Student: The target is a BolA family transcriptional regulator from Roseibium hamelinense.

Target sequence: MSVKKTIETKLQEQFAPVHLNVIDESENHRGHGGWREGGETHFRVQIASTAFDGMSRVNRHRAINDVLAQELQDGVHALAIEARSPDEPDTRIR

Starting antibody Fv, with each chain numbered sequentially: VH: QVQLVQSGAEVKKPGSSVKVSCKASGGSFSSSNIIWVRQAPGQGLEWMGRILTLIDNVNYAQKFQGRVTITADKSTTTAYMELSSLRSEDTAVYYCARLRPGYGGSIIIDWGQGTLVTVSS VL: DIQMTQSPSTLSASVGDRVTITCRASQSVREYVAWYQQKPGKAPKLLIYKASNLESGVPSRFSGSGSGTEFTLTISSLQPDDFATYYCQQLLKSPFTFGQGTKLEIK

Folding the sequences together gives this model.
């Protein structure tokens, strides 16, 4: 199972998001630290879940990092996290 | 598939506190959203607050802010709700429930059996 | 807080009747509404989630519809087991408020 699919599965199971988009952005970092041939080193996570309601940005990042701890240990060098509750503006438009 | 078993009924005097337990089995507790809802006799359902056990993040309804404390113990898979400064209008059945992931972001709620708390002199 | 207002508060009906219960939100809650059935002395039971999705094991005579601020629960042909109190709940933003309930009674 790809790293992308593993991330998707874990986030779906933990947060039941109403919107989830996991983007492999590894090519944007070609030739920089942490980049490797074959990709799957740099991801953007766009996630909307009611689990984030009333939760600070710091705690949303903590929760996502905790769920993905194994992937961060194994080869994912960076996560760009865009986490919102469903009542907040959709950050994809920004 | 998930069972939530609550502590037994309690009779309390005004001004005291009550702590209701909610023990979970048959699923992952360490990453659960546990909510607390109460229902006064002959009345509707009232949301009190919740805890995300993954990081111990709590939210309380404004009405209960300052009187309610919701906690969790991962080692015993038990959530707790403590309500202080009890008044007669706090007489109610107190439910815990678990929010579970559903397809498309839907929330599936597994309910405890309820705990009657009676506040009388 | 988002207020959920149910109508009617009490509904008298006979076995075989089609009934509709309405829930109105004070502001848009999109599709994030659940419906519950509660019988005396029992915890609520989930019927409908995300406005229109039937929970597993719930009879197909139950259905839900709506989005935004207006939602309905419909029972197409009442059975004796359906006489209970029904609640809507919004799940967009905490506090995740409930409607005041609709008691469905035997006529």
């Amino acid at each position: 199972m790809s790293v992308k699919k593993t991330i998707e599965t874990k986030l779906q199971e933990q947060f039941a998001p109403v919107h989830l988009n996991v983007i492999d952005e590894s090519e944007n970092h070609r030739g920089h630290g942490g980049w490797r041939e074959g990709g799957e080193t740099h991801f953007r996570v766009q996630i909307a879940s009611t689990a984030f309601d009333g939760m600070s940005r710091v705690n949303r990042h903590r929760a996502i990092n905790d769920v993905l701890a194994q992937e961060l240990q194994d080869g994912v060098h960076a996560l760009a996290i865009e986490a919102r509750s469903p009542d907040e503006p959709d950050t994809r438009i920004r | 598939q998930v069972q939530l078993v609550q502590s037994g009924a309690e009779v309390k005097k005004p001004g005291s506190s009550v702590k209701v337990s909610c023990k979970a089995s048959g699923g992952s507790f360490s990453s659960s959203n546990i909510i607390w809802v109460r229902q006064a006799p002959g009345q509707g359902l009232e949301w009190m607050g919740r805890i995300l056990t993954l990081i111990d993040n709590v939210n309380y309804a404004q009405k209960f802010q300052g009187r309610v404390t919701i906690t969790a113990d991962k080692s015993t898979t038990t959530a707790y709700m403590e309500l202080s400064s009890l008044r007669s209008e706090d007489t109610a059945v107190y439910y815990c429930a678990r929010l579970r992931p559903g397809y498309g972001g839907s929330i599936i709620i597994d309910w405890g059996q309820g705990t009657l708390v009676t506040v009388s002199s | 807080d988002i207020q959920m207002t149910q109508s009617p508060s009490t509904l008298s009906a006979s076995v075989g009747d089609r009934v509709t219960i309405t829930c109105r939100a004070s502001q848009s809650v999109r599709e994030y509404v659940a419906w519950y059935q509660q019988k005396p002395g029992k915890a609520p039971k989930l019927l409908i989630y995300k406005a229109s999705n039937l929970e597993s094991g719930v009879p197909s005579r139950f259905s839900g519809s709506g989005s935004g601020t207006e939602f309905t629960l419909t029972i197409s042909s009442l059975q004796p087991d359906d006489f209970a109190t029904y609640y809507c709940q919004q799940l967009l933003k905490s506090p995740f408020t409930f409607g005041q309930g609709t008691k469905l009674e035997i006529k």

Tutor: All structures and binding effects here are computed by a model rather than measured.

Student: In the first trial, is light S94T likely to gain or lose affinity?

Tutor: It is predicted to gain a great deal, and becomes the working design. Like serine, this CDR-L3 threonine hydrogen-bonds to target D53 through both backbone and side chain. Its methyl group may steady that arrangement, but the contacts don't explain so large a gain.

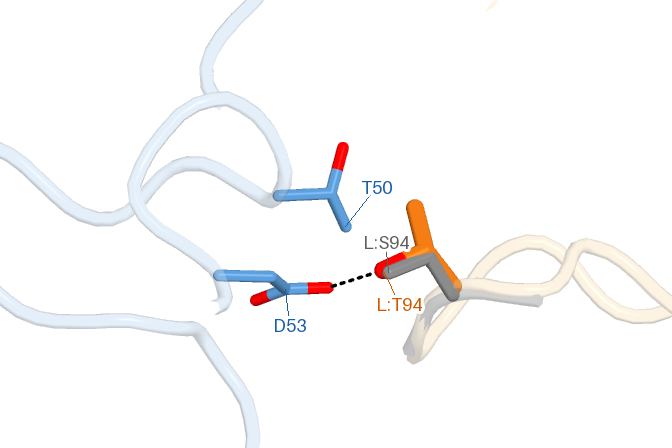
Light S94T by target T50 and D53, with the old binder laid onto the new pose (old side chain gray, new orange, target blue). Dashes in these pictures mark polar contacts in a single prediction; the discussion ignores those that don't recur across predictions.

Student: Could heavy N33Q weaken the interaction?

Tutor: Unlikely; it should strengthen it, and is kept. In CDR-H1, asparagine only grazes target Q14, whereas glutamine hydrogen-bonds to the backbone of target F15. The extra methylene probably brings the amide within reach.

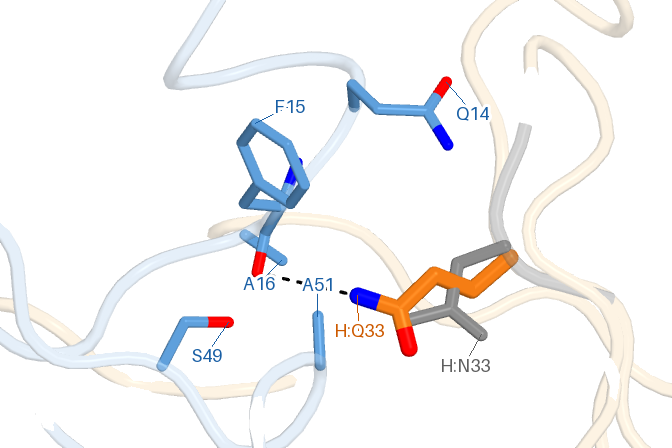
Heavy N33Q near target Q14, F15 and A51.

Student: Does heavy S28T strengthen binding?

Tutor: No, predicted binding stays about the same, so serine remains. Either residue merely brushes target E13.

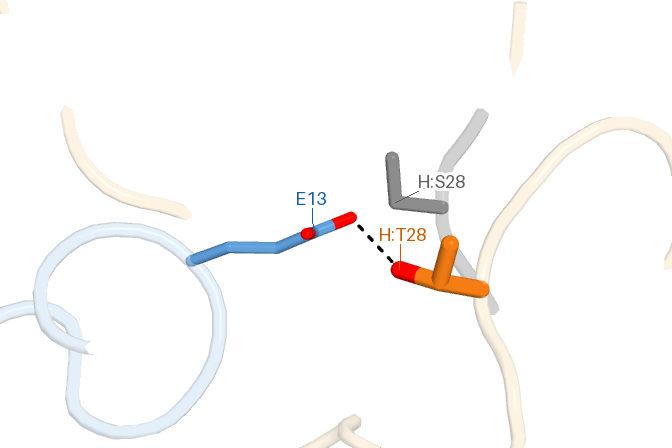
Heavy S28T near target E13.

Student: Could light L92Y give a tighter hold?

Tutor: No, the modelled hold stays similar, and leucine stays. Both rest against the target's P86 and D87 loop. Tyrosine adds a hydrogen bond to the P86 backbone, with no evident net benefit.

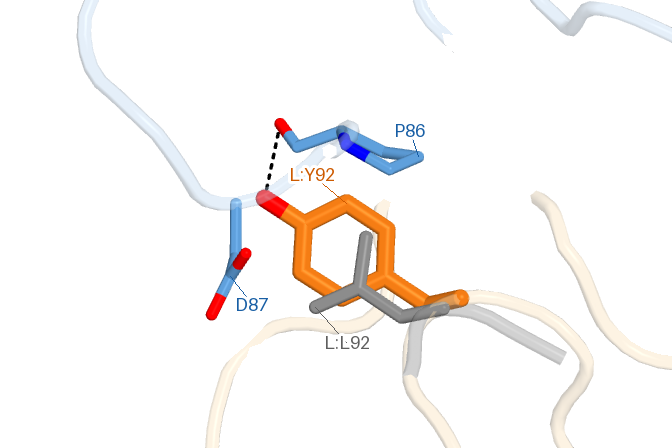
Light L92Y beside target P86 and D87.

Student: Where does heavy S32D/P101G stand relative to the working design?

Tutor: Behind it in the predictions, so it is dropped. In CDR-H3, glycine trades proline's packing against target Q12 and A16 for a backbone hydrogen bond with target E13. Heavy D32 scarcely meets the target, and heavy Q33 loses its bond to target F15. A floppier loop or an acid near target E13 could be responsible.

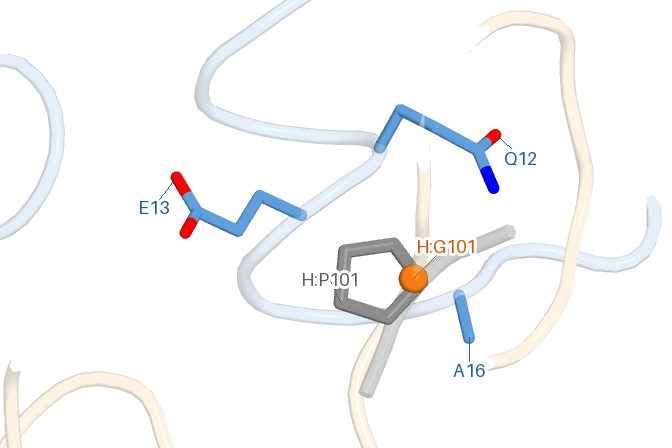
Heavy P101G by target Q12, E13 and A16, with the old binder laid onto the new pose.

Student: Is heavy S31N likely to gain or lose affinity?

Tutor: Likely neither, and it is not adopted. Serine hydrogen-bonds to target E13 and the Q14 backbone, while asparagine simply lies against Q14. Those bonds therefore seem dispensable.

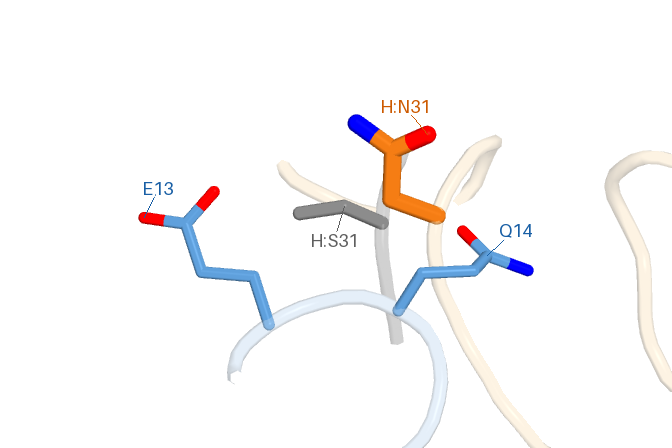
Heavy S31N beside target E13 and Q14.

Student: Could light F96R weaken the interaction?

Tutor: Yes, it likely weakens it greatly, so phenylalanine stays. The ring sits against target T50. Arginine instead hydrogen-bonds to that residue's backbone, and heavy R50 shifts its own bond from there to target A51. Losing aromatic packing and placing a charge near another arginine plausibly cost more than the new bond repays.

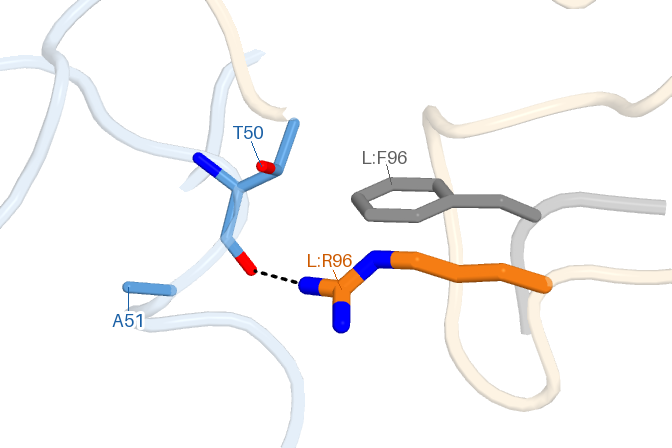
Light F96R near target T50 and A51.

Student: Does heavy S28K/light T94K strengthen binding?

Tutor: No, predicted binding gets much weaker, and both are discarded. Heavy K28 forms a salt bridge with target E13, but light K94 loses threonine's side-chain hydrogen bond to target D53. I suspect that D53 suits a short hydroxyl better than a long opposite charge, though neither substitution is isolated.

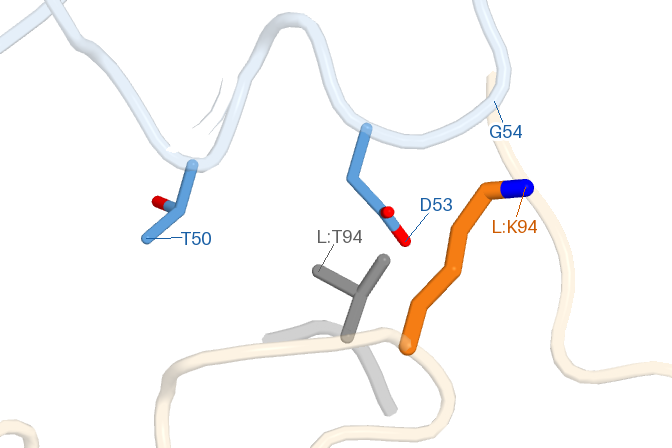
Light T94K near target T50, D53 and G54.

Student: Could heavy S28V/R50S/G105L with light L92D give a tighter hold?

Tutor: No, a far looser one is predicted, and the set is dropped. The model cannot place this variant reliably, so only the old contacts offer clues. Serine may be too short to replace heavy R50 at target T50 and A51, and heavy L105 could crowd target P17 and V18. Light D92 would put an acid beside target D87.

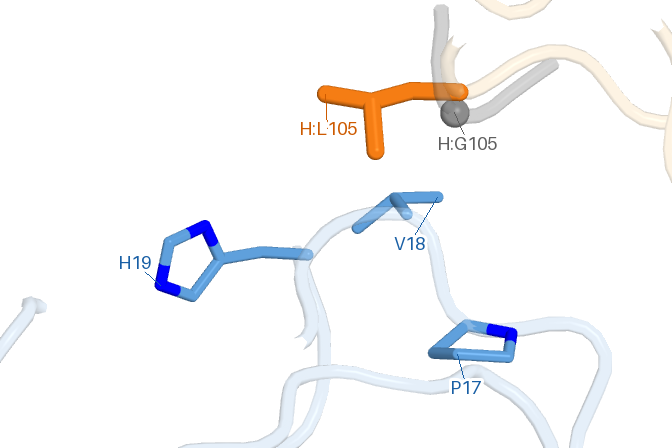
Heavy G105L by target P17, V18 and H19, with the variant laid onto the earlier design's pose.

Student: Where does light Y32M stand?

Tutor: Level with the working design by prediction, so tyrosine remains. Both side chains in CDR-L1 lean on target V18, suggesting that nonpolar contact is enough there.

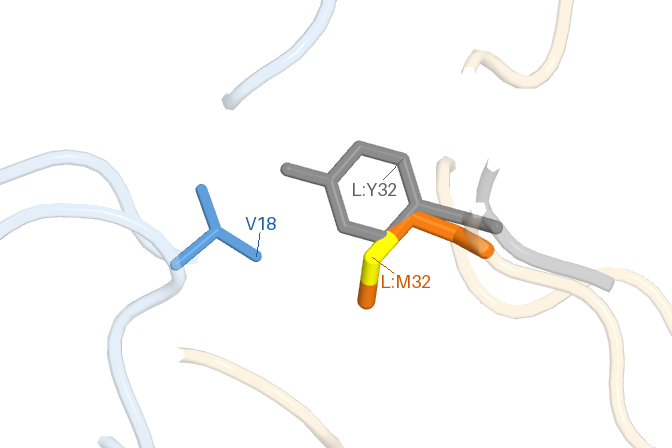
Light Y32M beside target V18.

Student: Is heavy S31Y/L52E/N57D with light L91M likely to gain or lose affinity?

Tutor: Likely to lose a lot, so none is kept. The binding arrangement is too uncertain to read. Heavy L52 and N57 lie against target A51 and M55 in the working design, and acids may suit those nonpolar partners poorly. The added bulk at heavy 31, or light M91 near target T50, could also contribute.

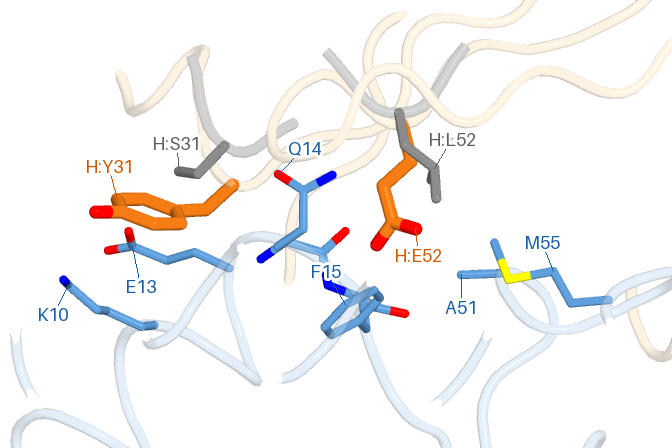
Heavy S31Y and L52E near target E13, Q14, A51 and M55, with the variant laid onto the earlier design's pose.

Student: Could heavy R50K/L52N/G105T with light L92I weaken the interaction?

Tutor: Yes, it likely weakens it sharply, and is set aside. Heavy K50 still bonds to the target T50 backbone, and heavy N52 bonds to that of A51, but both give up packing against A51. Heavy Q33 turns from target F15 toward T50 and A51. Heavy T105 only skims target V18, and light I92 keeps leucine's contacts. Polar bonds may be a poor replacement for the packing, though no single cause is established.

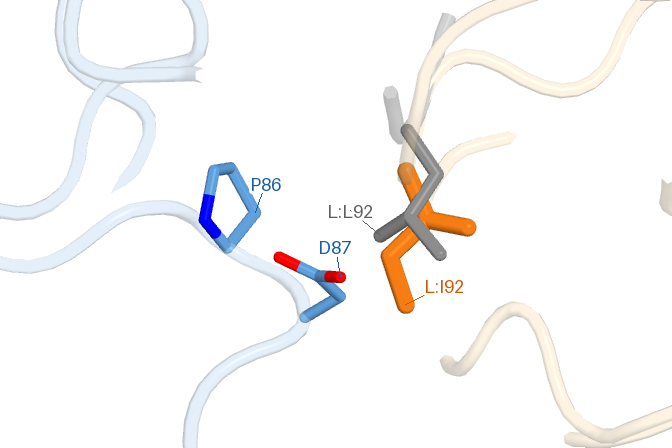
Light L92I beside target P86 and D87.

Student: Does heavy S28T/S31R/Y103V with light L92Y strengthen binding?

Tutor: Yes, predicted binding strengthens, and the whole set enters the working design. Heavy R31 lies along target K10, E13 and Q14 and forms a salt bridge with E13, despite K10's like charge. Heavy S32 gains a backbone bond to target Q14. Heavy T28 and light Y92 make the same contacts as in their neutral solo trials, and heavy 103 has no lasting contact before or after. Arginine is thus the plausible contributor, but it is not isolated.

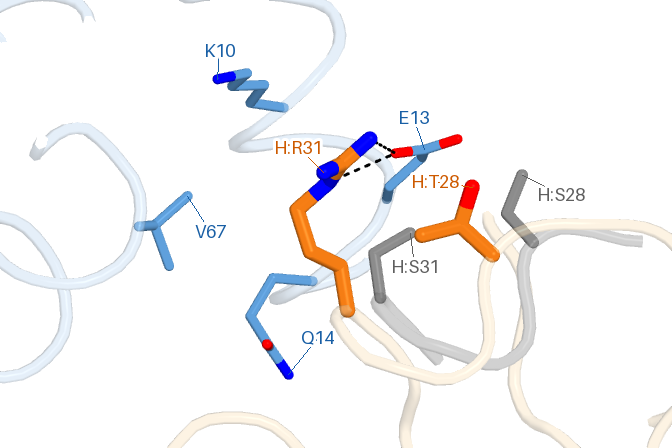
Heavy S31R and S28T near target K10, E13 and Q14.

Student: Could heavy S106A give a tighter hold?

Tutor: No, the computed hold stays similar, and serine stays. Neither residue keeps steady contact with the target in this comparison.

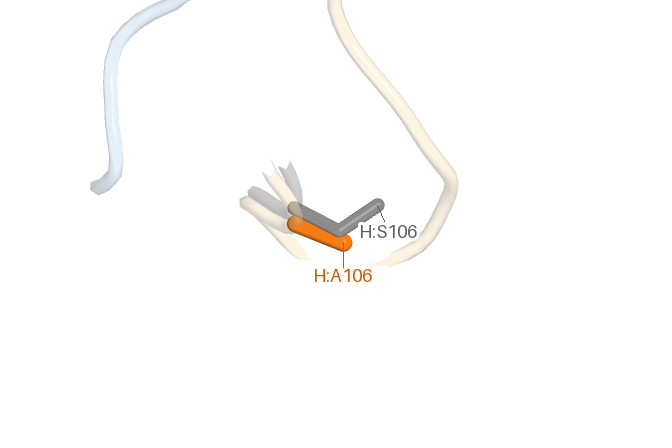
Heavy S106A, with no target residue close enough to draw.

Student: Where does heavy L54G/I109A stand?

Tutor: Ahead in the predictions, and both are carried forward. In CDR-H2, glycine gives up leucine's contact with target D66 and V67, and its backbone hydrogen-bonds to target Q14. Heavy 109 stays off the target, yet CDR-H3 resettles: heavy G102 bonds to the target Q12 backbone, and heavy V103 meets target Q12 and L20. Smaller side chains may let the loops seat better, though the credit cannot be divided.

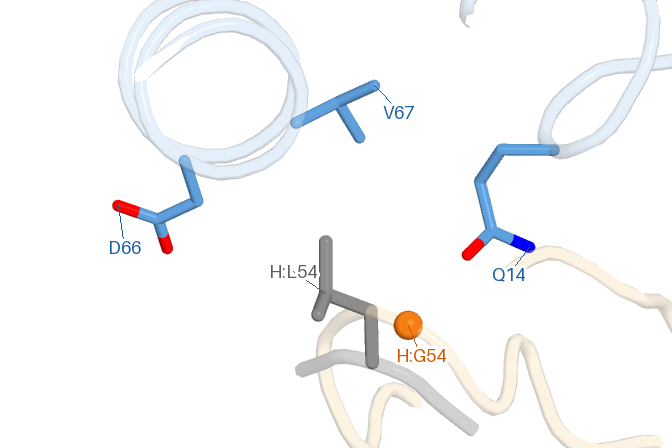
Heavy L54G near target Q14, D66 and V67.

Student: Is heavy R31A/S32D likely to gain or lose affinity?

Tutor: Likely to lose, so it is dropped. Alanine still touches target E13 and Q14 but cannot form the salt bridge, and the backbone bonds from heavy 32 and G54 to target Q14 disappear. Both trials containing heavy S32D fall behind, although it never appears alone.

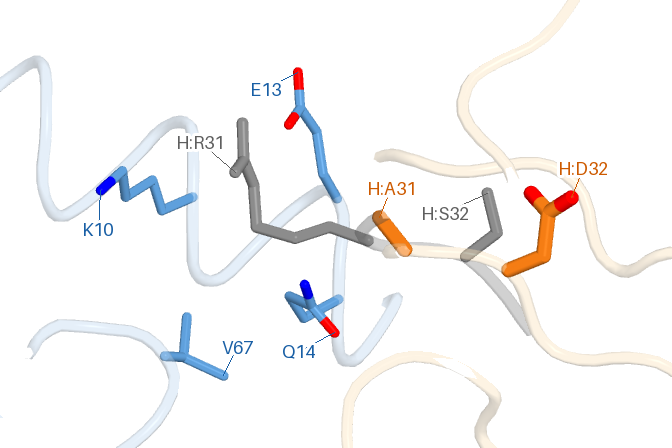
Heavy R31A and S32D near target K10, E13 and Q14.

Student: Which design is best overall, and what does this target want?

Tutor: The best carries heavy S28T/S31R/N33Q/L54G/Y103V/I109A and light L92Y/S94T. Its modelled interface is confident, and it is predicted to bind far better than the start.

Final sequence: VH: QVQLVQSGAEVKKPGSSVKVSCKASGGTFSRSQIIWVRQAPGQGLEWMGRILTGIDNVNYAQKFQGRVTITADKSTTTAYMELSSLRSEDTAVYYCARLRPGVGGSIIADWGQGTLVTVSS VL: DIQMTQSPSTLSASVGDRVTITCRASQSVREYVAWYQQKPGKAPKLLIYKASNLESGVPSRFSGSGSGTEFTLTISSLQPDDFATYYCQQLYKTPFTFGQGTKLEIK

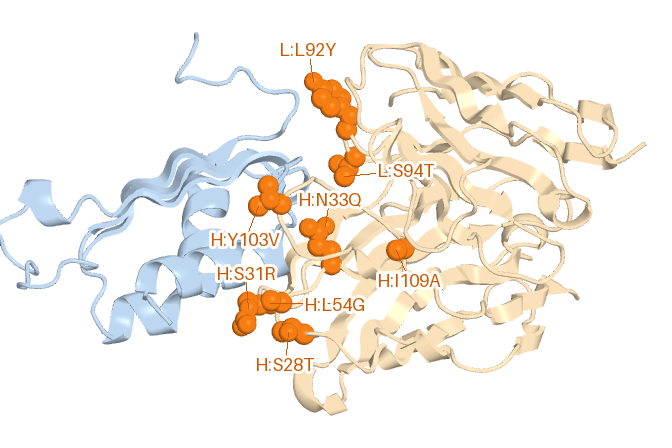
The whole final complex, with the target pale blue, the binder pale orange and the side chains that differ from the start as orange spheres.

Tutor: The predictions most clearly favor threonine at light 94 for target D53, an aromatic ring at light 96 against target T50, and glutamine at heavy 33 to reach the target's Q14 and F15 backbone.

Evidence from combined substitutions also favors arginine at heavy 31 by target E13, and heavy R50 and L52 against target A51. Glycines at heavy 54, 102, 104 and 105 supply backbone bonds to target Q14, Q12 and P17, which argues for keeping them small. Light 32 accepts tyrosine or methionine against target V18, and light 92 accepts leucine or tyrosine against target P86.

The predictions argue against arginine at light 96 and, less certainly, lysine at light 94, acids at heavy 32, 52 and 57 or light 92, and bulk at heavy 105. A new hydrogen bond or salt bridge is no guarantee of better predicted binding, especially when packing is given up for it.